# Side-chain substitutions in an antibody Fv against RelE/StbE

The target is the mRNA interferase RelE/StbE from Pseudomonadota: MKTYELKFRKNALKEWNRLDATVRRQLSRKLMERLVEPRVESARLSDMPGCYKIKLVASGYRLIYQVIDGELVVLVIAIGKREADAAYRKAHIRLK

The starting binder is an antibody Fv: VH: EVQLQQSGTVLARPGTSVKMSCKASGYTFTNYYIHWVKQRPGQGLEWIGSIKIKNGNTNYKQKFKGKAKLTAVTSASTAYMEVNSLTNEDSAVYYCTRSEHSSHLEYWGQGTLVTVSA VL: DIQMTQTTSSLSASLGDRVTIGCRASQDIIIYLNWYQQKPDGAVRLLIYYARLLESGVPSRFSGSGSGTHFSLTISNLEQEDIGTYFCHQTYDKEFTFGSGTKLEIK

Predicted starting complex, target first:
Amino acid sequence: MKTYELKFRKNALKEWNRLDATVRRQLSRKLMERLVEPRVESARLSDMPGCYKIKLVASGYRLIYQVIDGELVVLVIAIGKREADAAYRKAHIRLK
Amino acid sequence: EVQLQQSGTVLARPGTSVKMSCKASGYTFTNYYIHWVKQRPGQGLEWIGSIKIKNGNTNYKQKFKGKAKLTAVTSASTAYMEVNSLTNEDSAVYYCTRSEHSSHLEYWGQGTLVTVSA
Amino acid sequence: DIQMTQTTSSLSASLGDRVTIGCRASQDIIIYLNWYQQKPDGAVRLLIYYARLLESGVPSRFSGSGSGTHFSLTISNLEQEDIGTYFCHQTYDKEFTFGSGTKLEIK
């Protein structure tokens, strides 16, 4: 079973560092699961090829990552709250 | 079977240099990083640096810049580390170890003992 | 420079025991934490990577937990072969650092 390498875009890492510890723990757990099985169909973003989301329902946070199969990488693109699709908008801009 | 076979024990005098080798087998050498790790007697592990075999790019811990030099010969599937200006602080076991990314260290060589004495 | 602290330098336990070895990072390292075993003869092997993922060929009695700054390695049902020193290792930063190690002895 292949395990993907976890990488963060610079902006996404800044967003990670601003999160409180509880949110970081919750996202960390889900990221570890995605490193083993990164393509979760129910989490796929249809207008951003190769990208997926992690949602934290209680806190309202979203994390968007890109799967890069040729290099076996899960790349975290953006993290934000669901208001005004903050994470989605950030990811869309950063992938251009 | 993946193996990293390291060169034998070195007895060296202060002020000299030593070049040790790490011969890889059982995998595609160019697809990986080789890292070097120092362990002084009775002490913990200290990362020295790494080389990305595919392109020769190196990364060093700051204290080892200018002290250690990492190279590789891909046709021989062998990585090298040269440590210059030896002092008794350089007396240690030196490990080579492999990673697929610049990350966790999957396979380790048996270590090379270097003893520096006047 | 990210410091990795293992406050317990040595520990003695009996066969069949469950032991937990802790590791603390001086800053958030997400899940970029690995565990290694060094046998008395000097041989080193990877046990756990990304804080919790078990390396192939490592017995399932080894497990990792934690994220951020606090991590632990748990060994259940200790066996004679588990004698050695255990190191945590961060790969968050370009300059990797190891904890000082925890020596495990079995009575």

The site combines a strand carrying Glu5, Leu6 and Phe8 with helical residues including Trp16, Arg24, Met32 and Val36, and faces mainly the VL loops. Numbering is sequential along each chain. Binder residues are marked VH or VL, and unmarked residues belong to the target. All structures and binding outcomes are computed rather than measured.

## 1. VH H101N+S102R

Adding VH H101N+S102R should tighten binding, and the pair is carried forward. VH Asn101 rests against Glu5 as the histidine did, while VH Arg102, like the serine, only grazes it. VH Ser103 and VL Tyr50 lose their hydrogen bonds to Glu5, so the contacts do not explain the gain, and neither substitution can be credited alone.

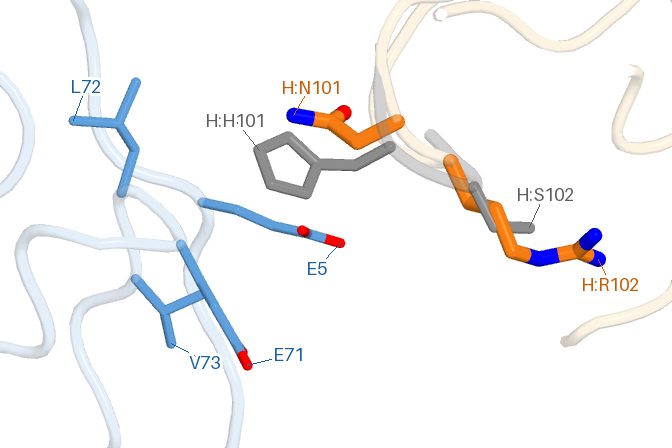
VH H101N+S102R near Glu5 and Leu72, with old side chains gray, new ones orange and target residues blue. Throughout, dashed lines are the polar contacts of just the one model drawn; a bond that most other predictions lack is treated as absent in the text.

## 2. VL Y32R+Y49E

With VL Y32R+Y49E, binding is predicted to be far looser than in the running best. VL Tyr32 hydrogen-bonds to the Leu6 backbone and VL Tyr49 to Thr3, each also packing against its partner. The variant docks differently, forming salt bridges from VL Arg32 to Glu33 and from VL Glu49 to Arg25 and Arg29. These apparently cannot replace the original fit.

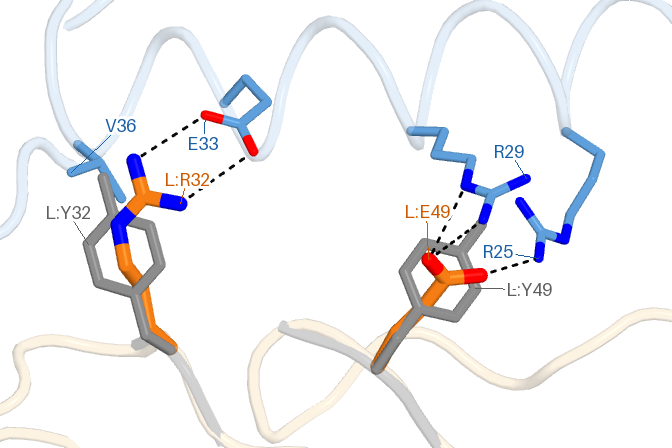
VL Y32R+Y49E near Arg25, Arg29 and Glu33, with the earlier binder overlaid on the variant's pose.

## 3. VL I30V+Y92F

When VL I30V+Y92F is modelled, the complex is greatly destabilized. VL Val30 still meets Phe8 and Trp16, and VL Phe92 lies against Leu13, which the tyrosine only brushed. The contacts show no evident loss, and this trial cannot apportion the cost.

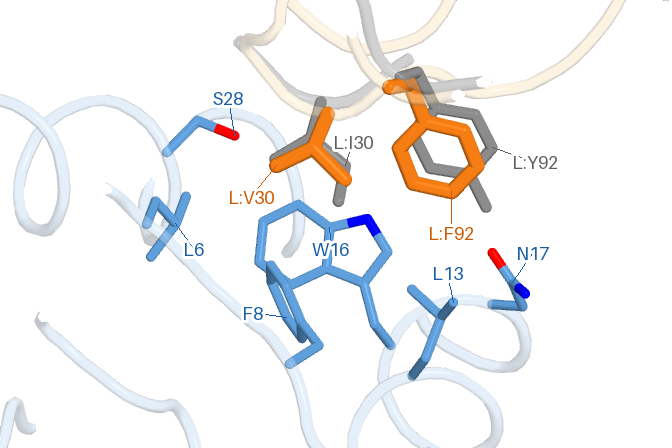
VL I30V+Y92F beside Phe8, Leu13 and Trp16.

## 4. VH N101Y + VL Y50I

VH N101Y + VL Y50I is expected to leave the binder much less sticky toward the target. In the running best, VH Asn101 contacts Glu5, while VL Tyr50 lies against Thr3, Leu6 and Leu35 and hydrogen-bonds to the Leu6 backbone. The variant cannot be placed reliably. An isoleucine side chain cannot make that bond, although added bulk at VH 101 may also matter.

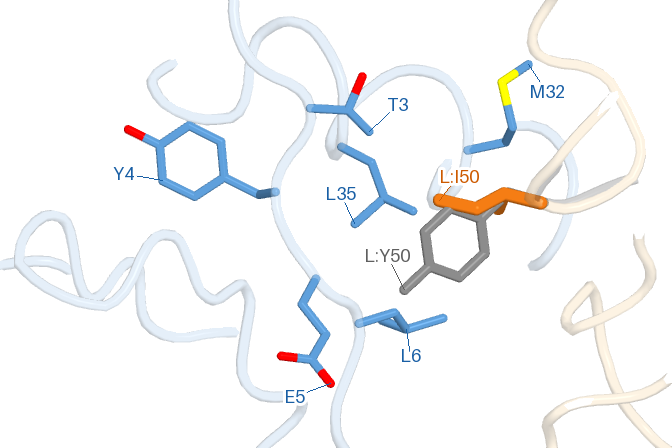
VL Y50I overlaid on the earlier pose, near Thr3, Leu6 and Leu35.

## 5. VL Y49D

The VL Y49D substitution sharply reduces predicted affinity. This framework position gives up its hydrogen bond and packing with Thr3, and VL Asp49 pairs with Arg29 in a different pose. As with glutamate in trial 2, a negative charge here seems to draw the binder toward the basic helix.

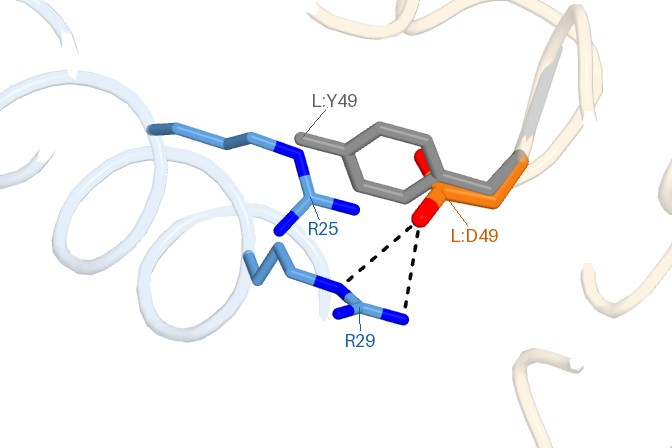
VL Y49D near Arg25 and Arg29, with the earlier binder overlaid on the variant's pose.

## 6. VL R52A

Against the target, the VL R52A variant is predicted to outperform the running best, and it is retained. Both side chains contact Met32. In the starting design VL Arg52 lies close to Arg29, so alanine plausibly relieves repulsion between like charges while preserving the nonpolar contact.

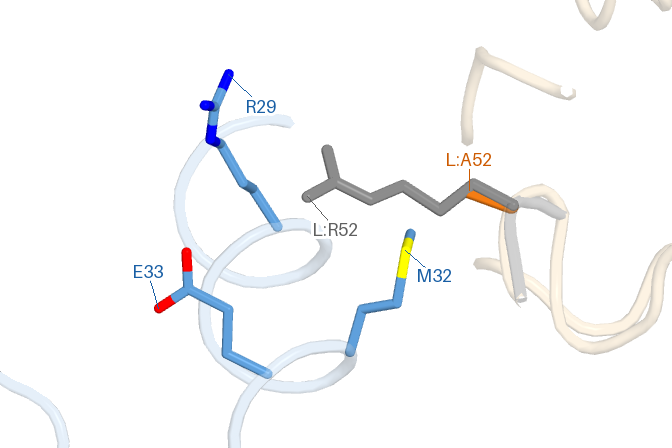
VL R52A beside Arg29, Met32 and Glu33.

## 7. VL Y32W+A52R

Adding VL Y32W+A52R should make binding far weaker. No dependable pose emerges. Tryptophan is bulkier than VL Tyr32 and lacks its hydroxyl, which may spoil the fit against Leu6. The arginine also undoes the previous gain beside Met32, so the tryptophan's own share is unknown.

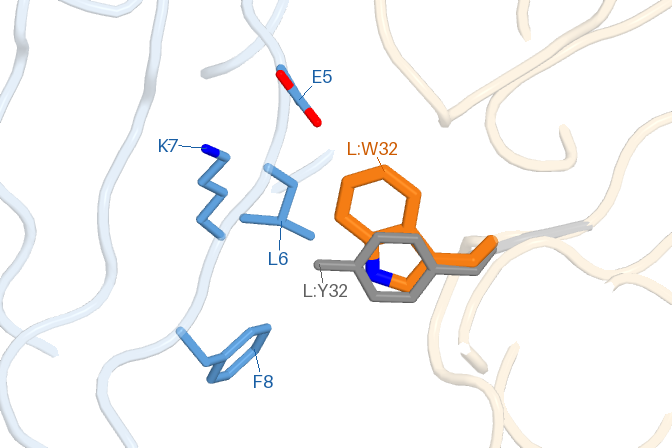
VL Y32W overlaid on the earlier pose, alongside Glu5 through Phe8.

## 8. VL Y49F+Y50K

The VL Y49F+Y50K variant likely binds much more loosely than the running best. Its placement is again uncertain. Phenylalanine lacks the hydroxyl for bonding to Thr3, and lysine puts a charge where VL Tyr50 meets Leu6 and Leu35. Burying that charge could be costly, but the two effects are not separated.

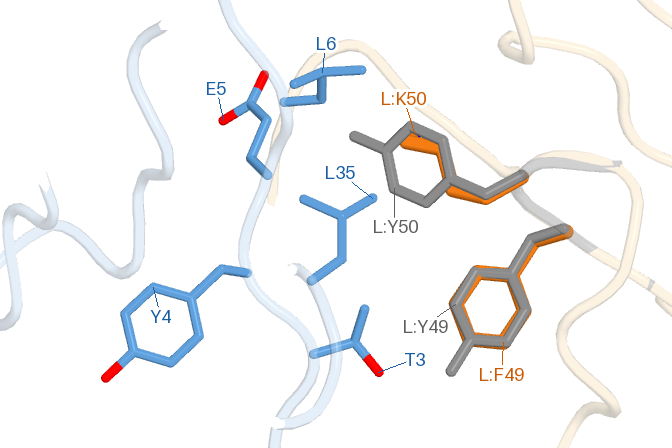
VL Y49F+Y50K overlaid on the earlier pose, near Thr3, Leu6 and Leu35.

## 9. VL Y50A

Modelling VL Y50A strongly destabilizes the complex. The ring's packing and the hydrogen bond to the Leu6 backbone disappear, and the binder shifts so that VL Ala50 meets Arg89 and Ile93. This single substitution suggests that VL Tyr50 anchors the pose, consistent with trials 4 and 8.

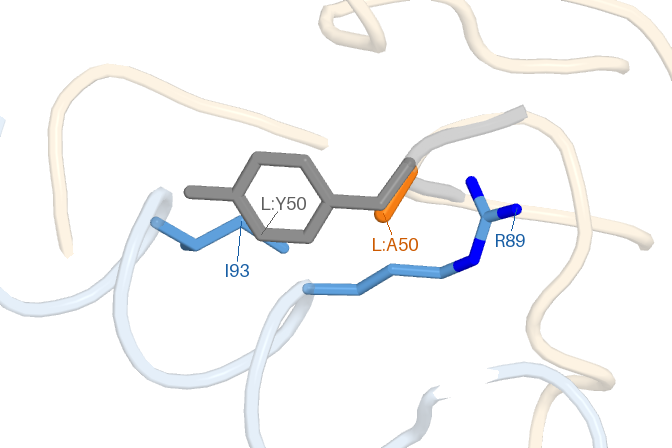
VL Y50A near Arg89 and Ile93, with the earlier binder overlaid on the variant's pose.

## 10. VL Y49N

VL Y49N leaves the binder about as sticky as before in the prediction, and is not adopted. VL Asn49 makes only marginal contact with Thr3, so the tyrosine's hydrogen bond and packing appear dispensable. Since asparagine resembles aspartate in size, the penalty in trial 5 probably comes from charge.

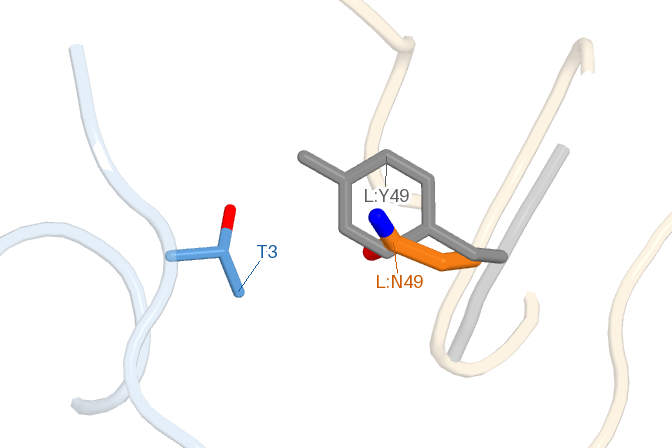
VL Y49N beside Thr3.

## 11. VL L53M

The VL L53M substitution lowers predicted affinity. Methionine keeps the leucine's contacts with Met32 and Val36, but VL Ala52 loses Met32 while VL Tyr50 gains Glu5. The longer, more flexible side chain may fit this helical surface less snugly.

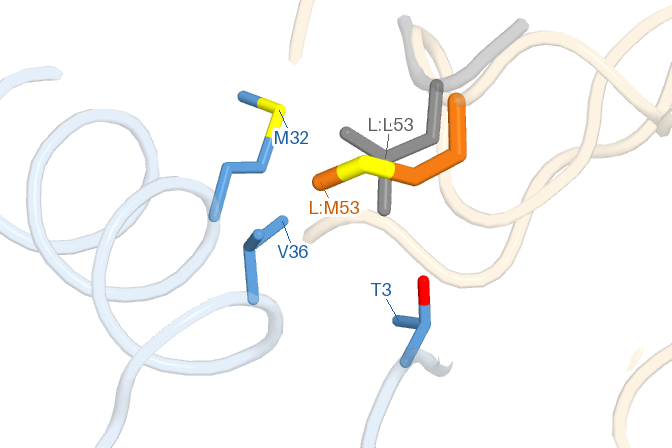
VL L53M near Thr3, Met32 and Val36.

## 12. VH E100L

The VH E100L variant is computed to perform better than the running best and takes its place. Both residues merely skim Leu72, so no new contact accounts for the gain. Removing a charge beside a hydrophobic side chain is one possible explanation.

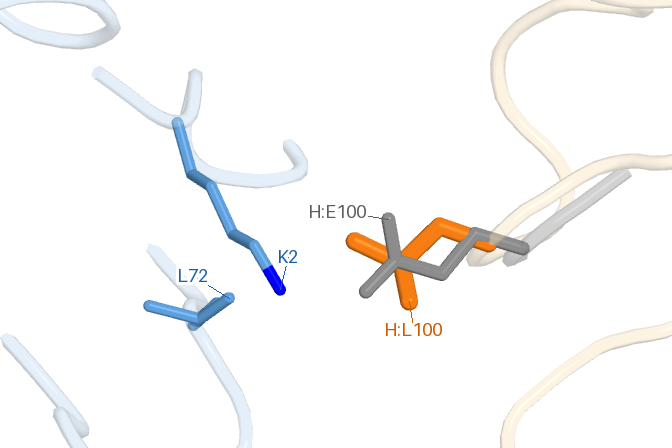
VH E100L near Lys2 and Leu72.

## 13. VL D28P

Introducing VL D28P should weaken binding. VL Asp28 hydrogen-bonds to Trp16 and forms a salt bridge with Arg24, whereas proline holds no lasting target contact. Losing both polar interactions is the likely cause.

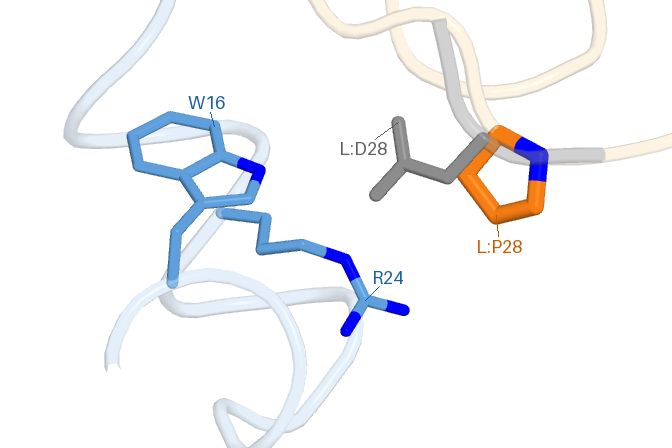
VL D28P beside Trp16 and Arg24.

## 14. VL I30V

With VL I30V, predicted binding is far looser than in the running best. Valine still contacts Phe8 and Trp16, but with one carbon fewer it may underfill the space beside these rings. This substitution could suffice to explain trial 3, leaving the effect of VL Y92F unresolved.

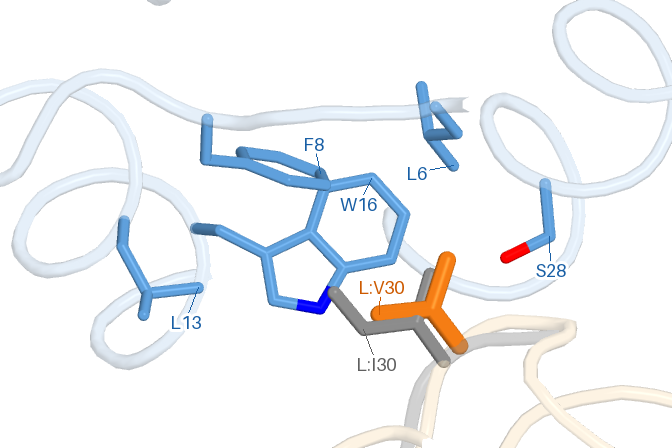
VL I30V among Leu6, Phe8, Leu13 and Trp16.

## 15. VH L100Y

When VH L100Y is modelled, the complex is essentially as stable as before, so the leucine stays. VH Tyr100 packs more fully against Leu72, but VL Asp28 loses its hydrogen bond to Trp16 and VL Ala52 its contact with Met32. These changes may offset one another.

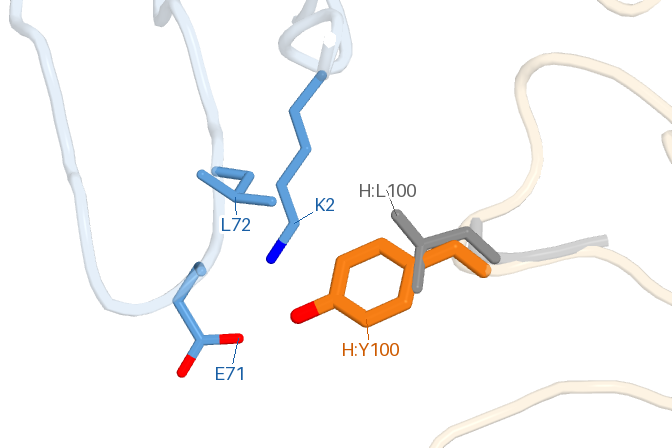
VH L100Y near Lys2, Glu71 and Leu72.

## The resulting design

The best design comes from trial 12 and carries VH E100L+H101N+S102R and VL R52A. It is predicted to bind far better than the starting Fv, through a confidently modelled interface.

Its sequence is: VH: EVQLQQSGTVLARPGTSVKMSCKASGYTFTNYYIHWVKQRPGQGLEWIGSIKIKNGNTNYKQKFKGKAKLTAVTSASTAYMEVNSLTNEDSAVYYCTRSLNRSHLEYWGQGTLVTVSA VL: DIQMTQTTSSLSASLGDRVTIGCRASQDIIIYLNWYQQKPDGAVRLLIYYAALLESGVPSRFSGSGSGTHFSLTISNLEQEDIGTYFCHQTYDKEFTFGSGTKLEIK

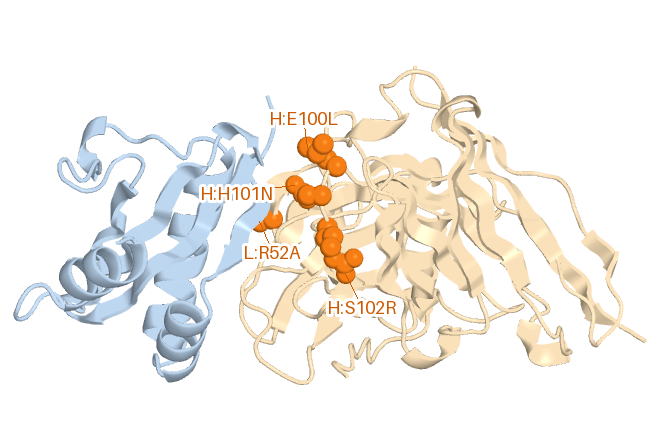
The final complex, with the target pale blue, the binder pale orange and substituted side chains as orange spheres.

## What the target wants

The predictions favor an interface carried by VL. It needs tyrosine at VL 50 against Leu6 and Leu35, isoleucine at VL 30 against Phe8 and Trp16, aspartate at VL 28 for Trp16 and Arg24, and leucine at VL 53 on Met32 and Val36. VL Tyr32 is worth keeping for its bond to the Leu6 backbone, although it is replaced only in pairs. VL Ile31 contacts Leu6, Ser28 and Met32 but remains untested.

The modelled gains arise around this core: a small, neutral residue at VL 52, leucine or tyrosine in place of glutamate at VH 100, and VH Asn101 with VH Arg102 near Glu5. The predictions disfavor arginine at VL 52, an acid at VL 49, where tyrosine and asparagine both serve, and even conservative substitutions at VL 30 and VL 53.